Substitution trials on a minibinder against an integron gene cassette protein

The target is a bacterial integron gene cassette protein.

Target sequence: MKVMVVKTLKELLEHDSRLEAIRSELEANIGDEQLEYALILESRGSLQKPPSANGILPSVAILTARELILVETKPNKEDARGYIPIINRMLIADIVGTTQEAGRFKVLLGGGGNVVFDVDQPSALLPFIGTLSGLIRNVSS

Starting binder sequence: DELYNLELKLFQVVFLGEYKPGPKFSLTLAGKKYELVIKSNENKKELIAFSEKLIKAVEKDKKYSKEEKEDKIQSFEFLIEKLKQ

A model of the two together, with the target as the first chain:
């Protein structure tokens, strides 16, 4: 079982070796910051997932006490073995609401944007949803 | 899905501290009926025992794939660990 309750980036990297490919960018952006939860977002249709070693890295949603951090990757067009990490950091205090429907979980931001979590197995989102909901309450006065 | 709705309610009660005189959940897993009224996370031992019972029932239920079972079981195990805190 892949348990995503991790306290540090080091623990996250030990938990899922696929993330080693972007270790330097993760270290630069997260460093020693304490993590509340990390969710590994596998592609839909798990029966046909490409091998992670030579293809697609999973996305990661990371919660700290103050931020939601989304880590995505795309293949480097100029280096077939390379990845370009795309890291978005959002303040939890900027979240104005959440919605849940039919296996989708949406996080609504004050600027009108949203983040959508859409997985084959919505039960995998429940620990993340619970942790985020508690953090939202903690930062709301 | 009745099981997912129960899972979601359990997480809301445990993580948000939401309490109401709750709905009654009725579901069938592996041919057996289960009923629960979720009161609050103050009944931690009862919620843990119920979650453990549901894990065993999910393991036996043929309507879930292996991956679906693993995800549901991991979710209940996370909930149990939170309740033990």
């Amino acid at each position: 079982m892949k348990v995503m309750v991790v306290k540090t980036l080091k623990e996250l990297l030990e938990h899922d070796s696929r993330l080693e490919a972007i270790r330097s960018e993760l270290e630069a952006n997260i460093g020693d910051e304490q993590l509340e939860y990390a969710l590994i977002l596998e592609s839909r249709g798990s029966l046909q997932k490409p091998p992670s070693a030579n293809g697609i890295l999973p996305s990661v949603a990371i919660l700290t006490a103050r931020e939601l951090i989304l880590v995505e990757t795309k293949p480097n067009k100029e280096d077939a073995r390379g990845y370009i990490p795309i890291i978005n950091r959002m303040l939890i205090a900027d979240i104005v609401g959440t919605t849940q429907e039919a296996g989708r979980f949406k996080v609504l931001l004050g600027g009108g944007g949203n983040v959508v979590f859409d997985v084959d197995q919505p039960s995998a989102l429940l620990p993340f949803i619970g942790t985020l909901s508690g953090l939202i309450r903690n930062v709301s006065s | 899905d009745e099981l997912y709705n129960l899972e979601l309610k359990l997480f809301q009660v445990v993580f948000l501290g939401e309490y109401k005189p709750g709905p009654k959940f009725s579901l069938t897993l592996a041919g057996k009926k289960y009923e629960l009224v979720i009161k609050s996370n103050e009944n931690k031992k009862e919620l843990i025992a119920f979650s453990e019972k549901l894990i065993k029932a999910v393991e036996k239920d043929k309507k879930y794939s292996k991956e679906e079972k693993e995800d549901k079981i991991q979710s209940f195990e996370f909930l149990i660990e939170k309740l033990k805190q």

All structures and effects on binding described here come from computation, not from experiment.

1. F15L+K72Q is made on the starting design, the first template. Binder F15, in helix 1, rests on target G130 and T131, and K72, in helix 3, hydrogen-bonds to target S123. The pair is evaluated for its effect on binding, and the predicted call is unfavorable. The variant cannot be placed reliably on the target, so its contacts are unknown and either substitution could be responsible.

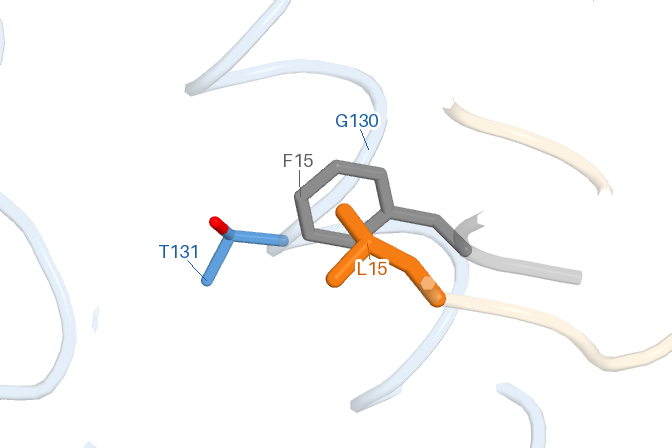
F15L beside target G130 and T131, with the old side chain gray, the new one orange and target residues blue. In every panel, a dashed line is a polar contact in that particular model; the description keeps to bonds found in a majority of the models.

2. F11E+E68T changes a helix 1 ring lying against target L126 and P127, and a helix 3 glutamate touching target Q121. According to the prediction, the variant binds worse than the template. No dependable complex emerges, but a carboxylate would plausibly be costly to bury against leucine and proline.

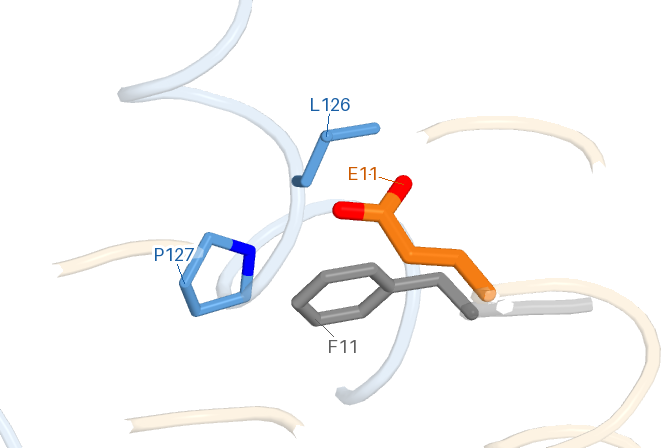
F11E, overlaid on the earlier design's pose, with target L126 and P127.

3. F11G+E67T replaces the same ring over target L126 and P127, along with a helix 3 residue lacking steady target contact. Following these substitutions, the target is expected to be bound less well than by the template. The binding geometry is again uncertain. Glycine offers no side chain for the nonpolar patch and may also loosen helix 1.

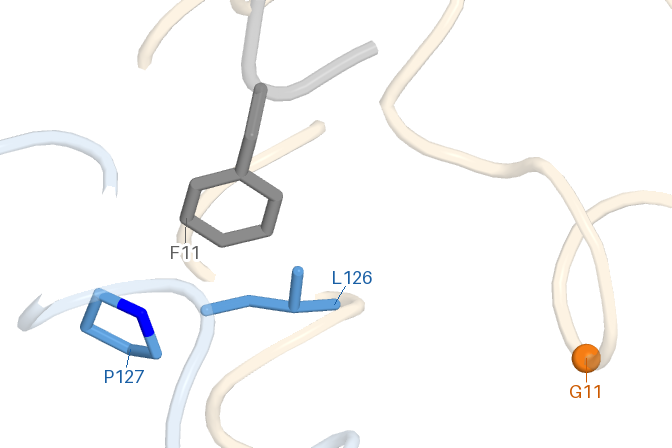
F11G, overlaid on the earlier design's pose, with target L126 and P127.

4. E7Q+D71S replaces two acids. E7, in helix 1, hydrogen-bonds to target S123 and touches L126, while D71, in helix 3, meets target Q121 and A124. The pair seems to enhance predicted affinity greatly, and the variant becomes the template. Q7 keeps the old contacts, S71 retains target Q121, and binder S75 now reaches target L126. Shedding charge beside these uncharged residues may make the interface easier to bury, though the two contributions cannot be separated.

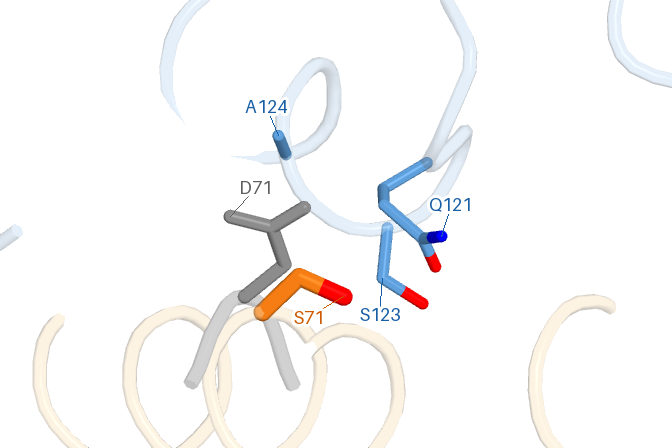
D71S with target Q121, S123 and A124.

5. E70N+S75T lies in helix 3. E70 has no steady target contact, whereas S75 hydrogen-bonds to the backbone of target S123 and touches L126. When the pair is introduced into the template, modelled binding is greatly weakened. T75 keeps both interactions and adds target P127, so the contacts do not explain the loss. A beta-branched side chain may fit this helical site poorly.

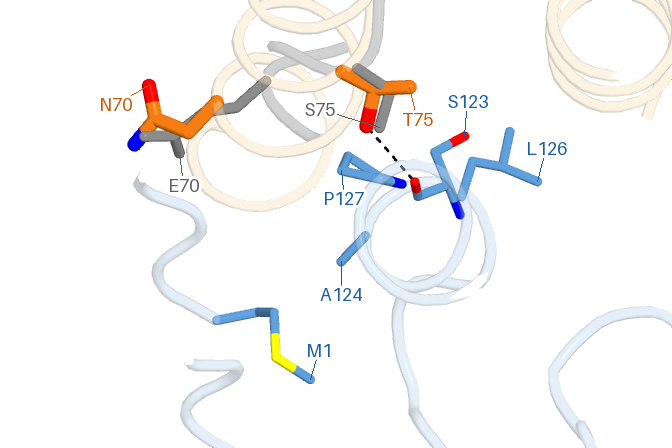
S75T and E70N with target M1, S123, A124, L126 and P127.

6. F15A+E67D alters the ring on target G130 and T131 and a glutamate that grazes target Q121. Evaluated for its effect on binding, the pair receives a strongly unfavorable prediction. A15 touches target G130 but not T131, and D67 remains marginal. Glycine leaves the target's helix backbone exposed, and a broad ring probably covers it better than a methyl group can.

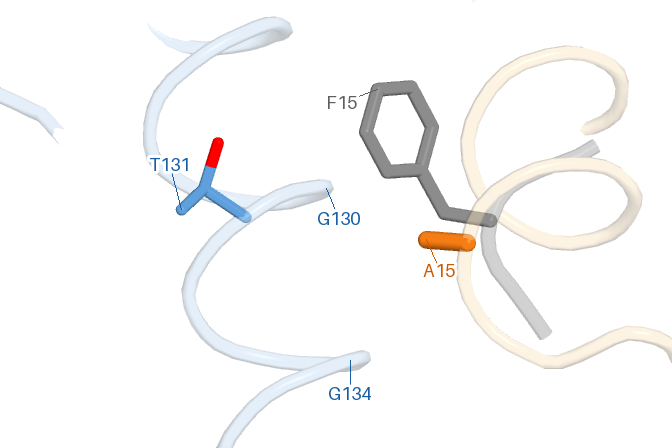
F15A with target G130, T131 and G134.

7. L16K+I38L involves helix 1 and strand 2. L16 lies against target S133 and R137 and hydrogen-bonds to R137 through its backbone, while I38 has no steady target contact. According to the prediction, this variant binds better than the template, which it replaces. K16 keeps the S133 contact and the backbone bond, and L38 stays off the interface. No new contact explains the gain, which might reflect a polar residue suiting position 16 or a change within the binder's fold.

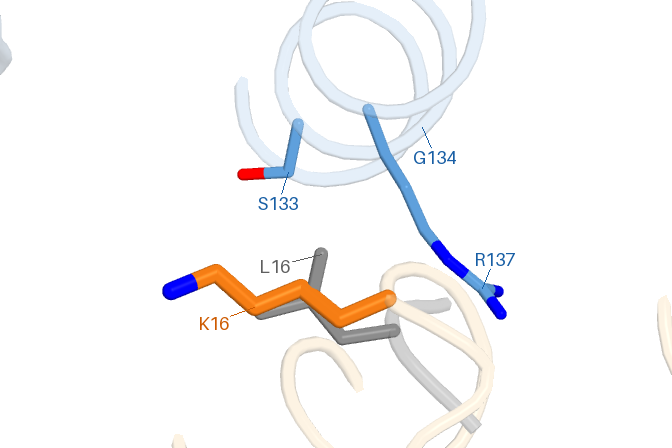
L16K with target S133, G134 and R137.

8. Q74E+S75I changes neighbors in helix 3. Q74 brushes target M1 and V3, and S75 contacts target L126 and bonds to the S123 backbone. Following the change, the target is expected to be bound far worse than by the template. No reliable placement is found. As with threonine, a larger, branched residue at 75 may crowd the interface, although the new charge at 74 could also matter.

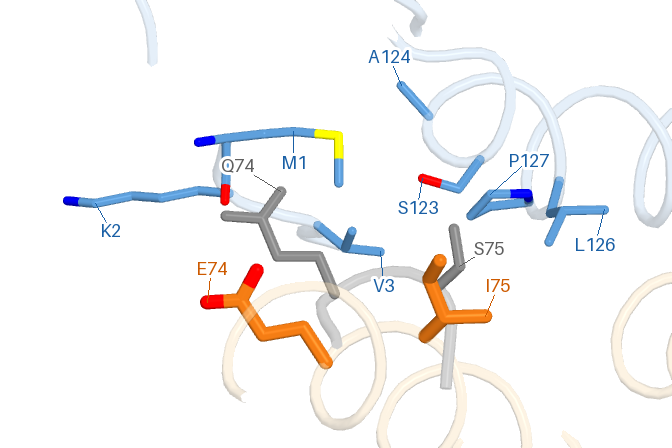
S75I and Q74E with target M1, K2, V3, S123, A124, L126 and P127.

9. F15S+G17D replaces the ring on target G130 and T131 and a loop glycine just within reach of target R137. The pair seems to diminish predicted affinity sharply. S15 keeps G130 and forms a backbone hydrogen bond to R137 but loses T131, while D17 hardly engages R137. Binder K16 loses target S133, and S71 trades packing against target A124 for a bond to its backbone. The added hydrogen bonds apparently cannot replace the lost packing.

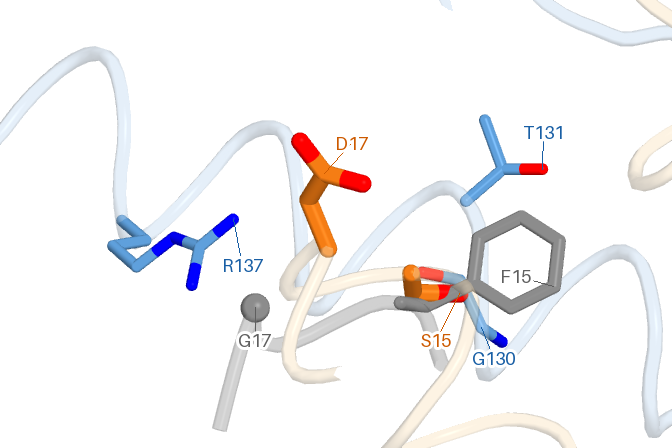
F15S and G17D with target G130, T131 and R137.

10. G17R+K72L changes that glycine near target R137 and the lysine hydrogen-bonded to target S123. When both enter the template, computed binding is much weaker. R17 brings positive charge close to R137, a likely source of repulsion, and the loop may also need glycine's flexibility. L72 bonds to S123 through its backbone. Binder S71 gains hydrogen bonds to target S123 and A124 but loses its A124 packing, and Q7 loses its S123 bond.

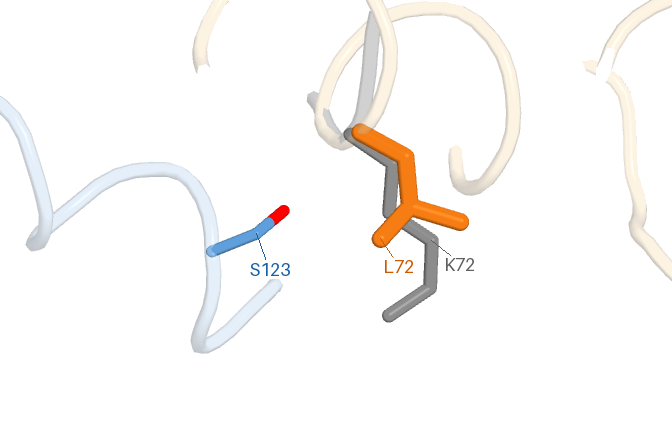
K72L with target S123.

11. F15T+E67N replaces the ring covering target G130 and T131 and a glutamate that, in this template, rests against target Q121. On evaluation, the predicted effect on binding is strongly unfavorable. T15 mirrors serine, keeping G130, losing T131 and bonding to target R137 through its backbone, with the same shifts at binder K16 and S71. N67 only skims Q121. Loss of the ring is again the likely cause.

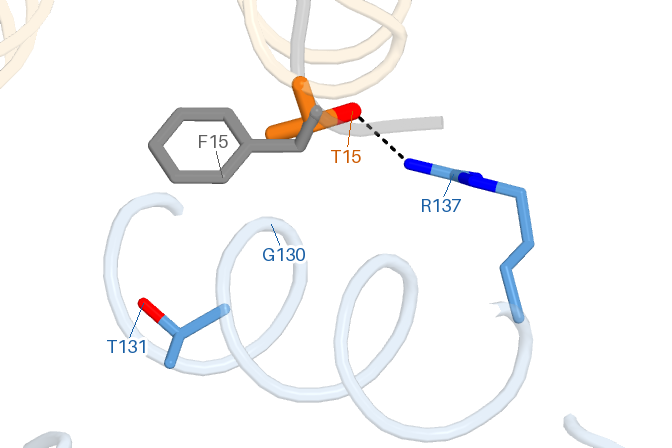
F15T with target G130, T131 and R137.

12. Q12L+S75A changes a helix 1 glutamine in faint contact with target Q100, I129 and S133, and the serine that touches target L126 and bonds to the S123 backbone. The prediction has this variant binding better than the template, and it is carried forward. L12 only grazes I129 and S133, while A75 keeps L126 without the hydrogen bond. A small, helix-favoring residue may suit position 75, consistent with the threonine and isoleucine results, but L12 could share the credit.

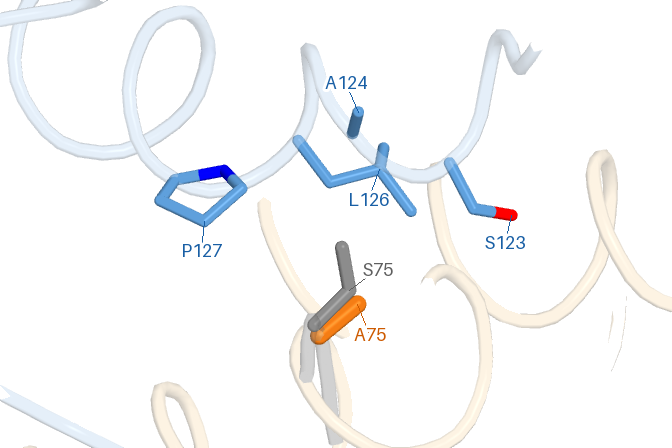
S75A with target S123, A124, L126 and P127.

13. K16Q+E67D alters the lysine contacting target S133 and R137 and the glutamate against target Q121. Following these substitutions, the target is expected to be bound about as well as by the template, which is retained. Both new residues make only glancing contact, while binder E18 gains a salt bridge to target R137 that may offset the losses.

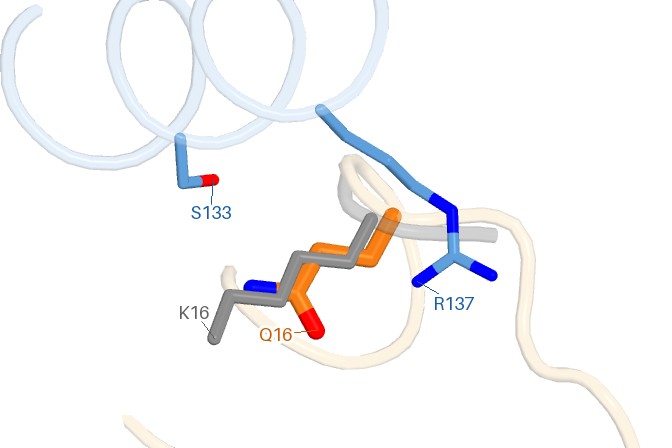
K16Q with target S133 and R137.

14. Y4I+K72H involves helices 1 and 3. Y4 hydrogen-bonds to target Q100 and lies across Q100, P122, S123 and L126, while K72 now only brushes target S123. The pair seems to diminish modelled affinity. I4 retains just P122 and S123, and H72 settles against S123. Binder S71 gains hydrogen bonds to target S123 and A124, while Q7 loses its bond to S123. The reduced coverage at position 4 is a plausible cause.

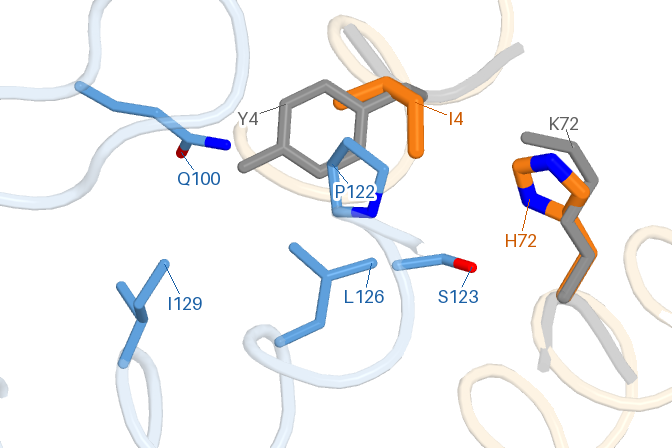
Y4I and K72H with target Q100, P122, S123 and L126.

15. Q7T+F15R replaces the glutamine that bonds to target S123 and touches L126, and the ring on target G130 and T131. When the pair is introduced, predicted binding is severely weakened. The complex is too uncertain to assign contacts. Arginine may be a poor substitute for a nonpolar ring, and threonine may lack glutamine's reach.

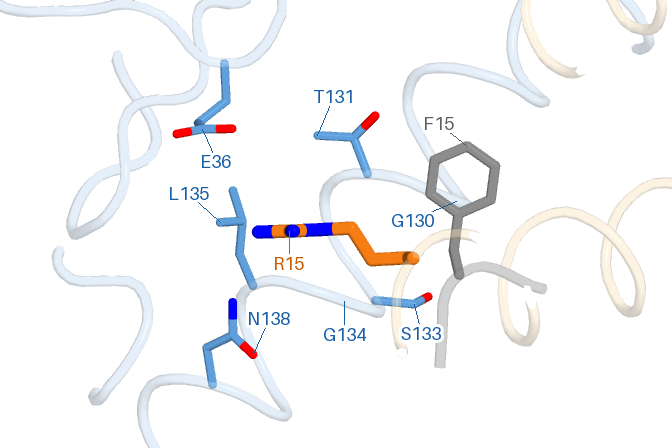
F15R with target E36, G130, T131, S133, G134, L135 and N138.

16. Y4F+Q74A changes the tyrosine that bonds to target Q100 and covers P122, S123 and L126, and a glutamine grazing target V3. The computed call on binding is neutral, and the template stands. F4 loses the hydrogen bond but preserves the packing, A74 stays peripheral, and binder L8 gains contact with target Q100. Set beside trial 14, this suggests that the ring matters more than its hydroxyl.

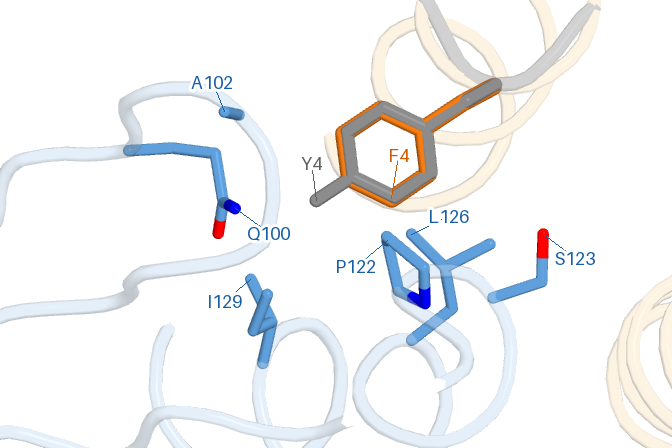
Y4F with target Q100, A102, P122, S123, L126 and I129.

17. K16D+E77Y replaces the lysine at target S133 and R137 and a helix 3 glutamate lightly touching target K2 and V3. According to the prediction, the variant binds much like the template, which is kept. D16 loses S133 but retains the backbone bond to R137, and Y77 rests on target M1. A backbone bond needs no particular side chain, which may explain why charge reversal is tolerated.

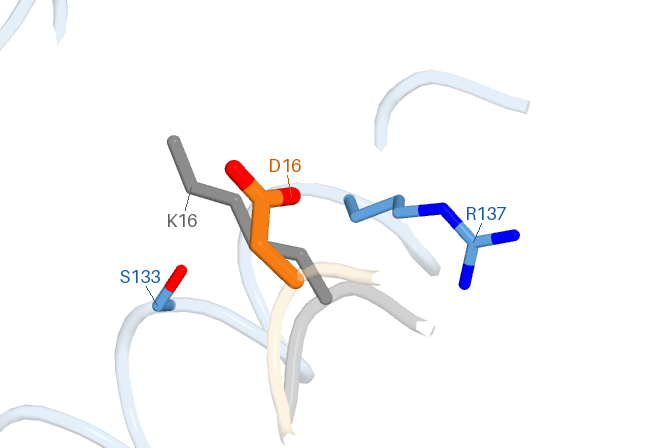
K16D with target S133 and R137.

The best design is the template from trial 12, carrying E7Q+Q12L+L16K+I38L+D71S+S75A. It is predicted to bind far better than the starting design, with a confidently modelled interface.

Final binder sequence: DELYNLQLKLFLVVFKGEYKPGPKFSLTLAGKKYELVLKSNENKKELIAFSEKLIKAVEKDKKYSKEEKESKIQAFEFLIEKLKQ

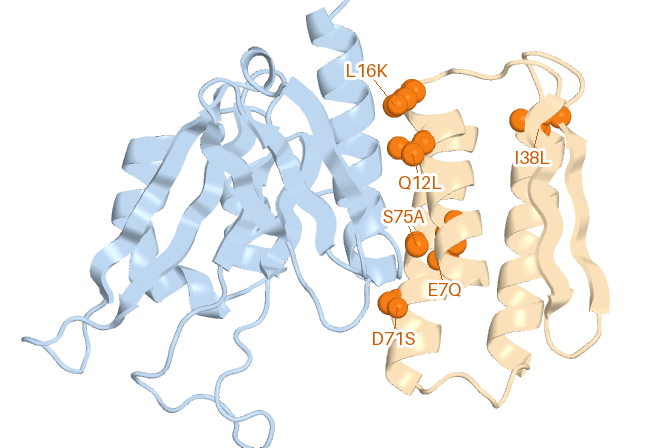
The final complex, with the target pale blue, the binder pale orange and side chains that differ from the start as orange spheres.

The predictions favor a binder that lays aromatic rings along the target's largely uncharged helical surface. In helix 1, these are tyrosine or phenylalanine at position 4 against target Q100, P122, S123 and L126, F11 against target L126 and P127, and F15 over target G130 and T131. Binder L8 adds contact with target L126, and F78 covers target V3, V5, Y37 and P127, though neither is varied here.

Around target Q121 to L126, the predictions favor neutral side chains: glutamine at binder position 7, serine at 71 and alanine at 75. Position 16 accepts lysine, glutamine or aspartate. The changes to avoid are removing the rings at 4, 11 or 15, placing a beta-branched residue at 75, and replacing G17 with a charged residue near target R137. Every variant that replaces binder K72 also fares worse. Because all substitutions come in pairs, each single-position preference is an inference, best supported at F15.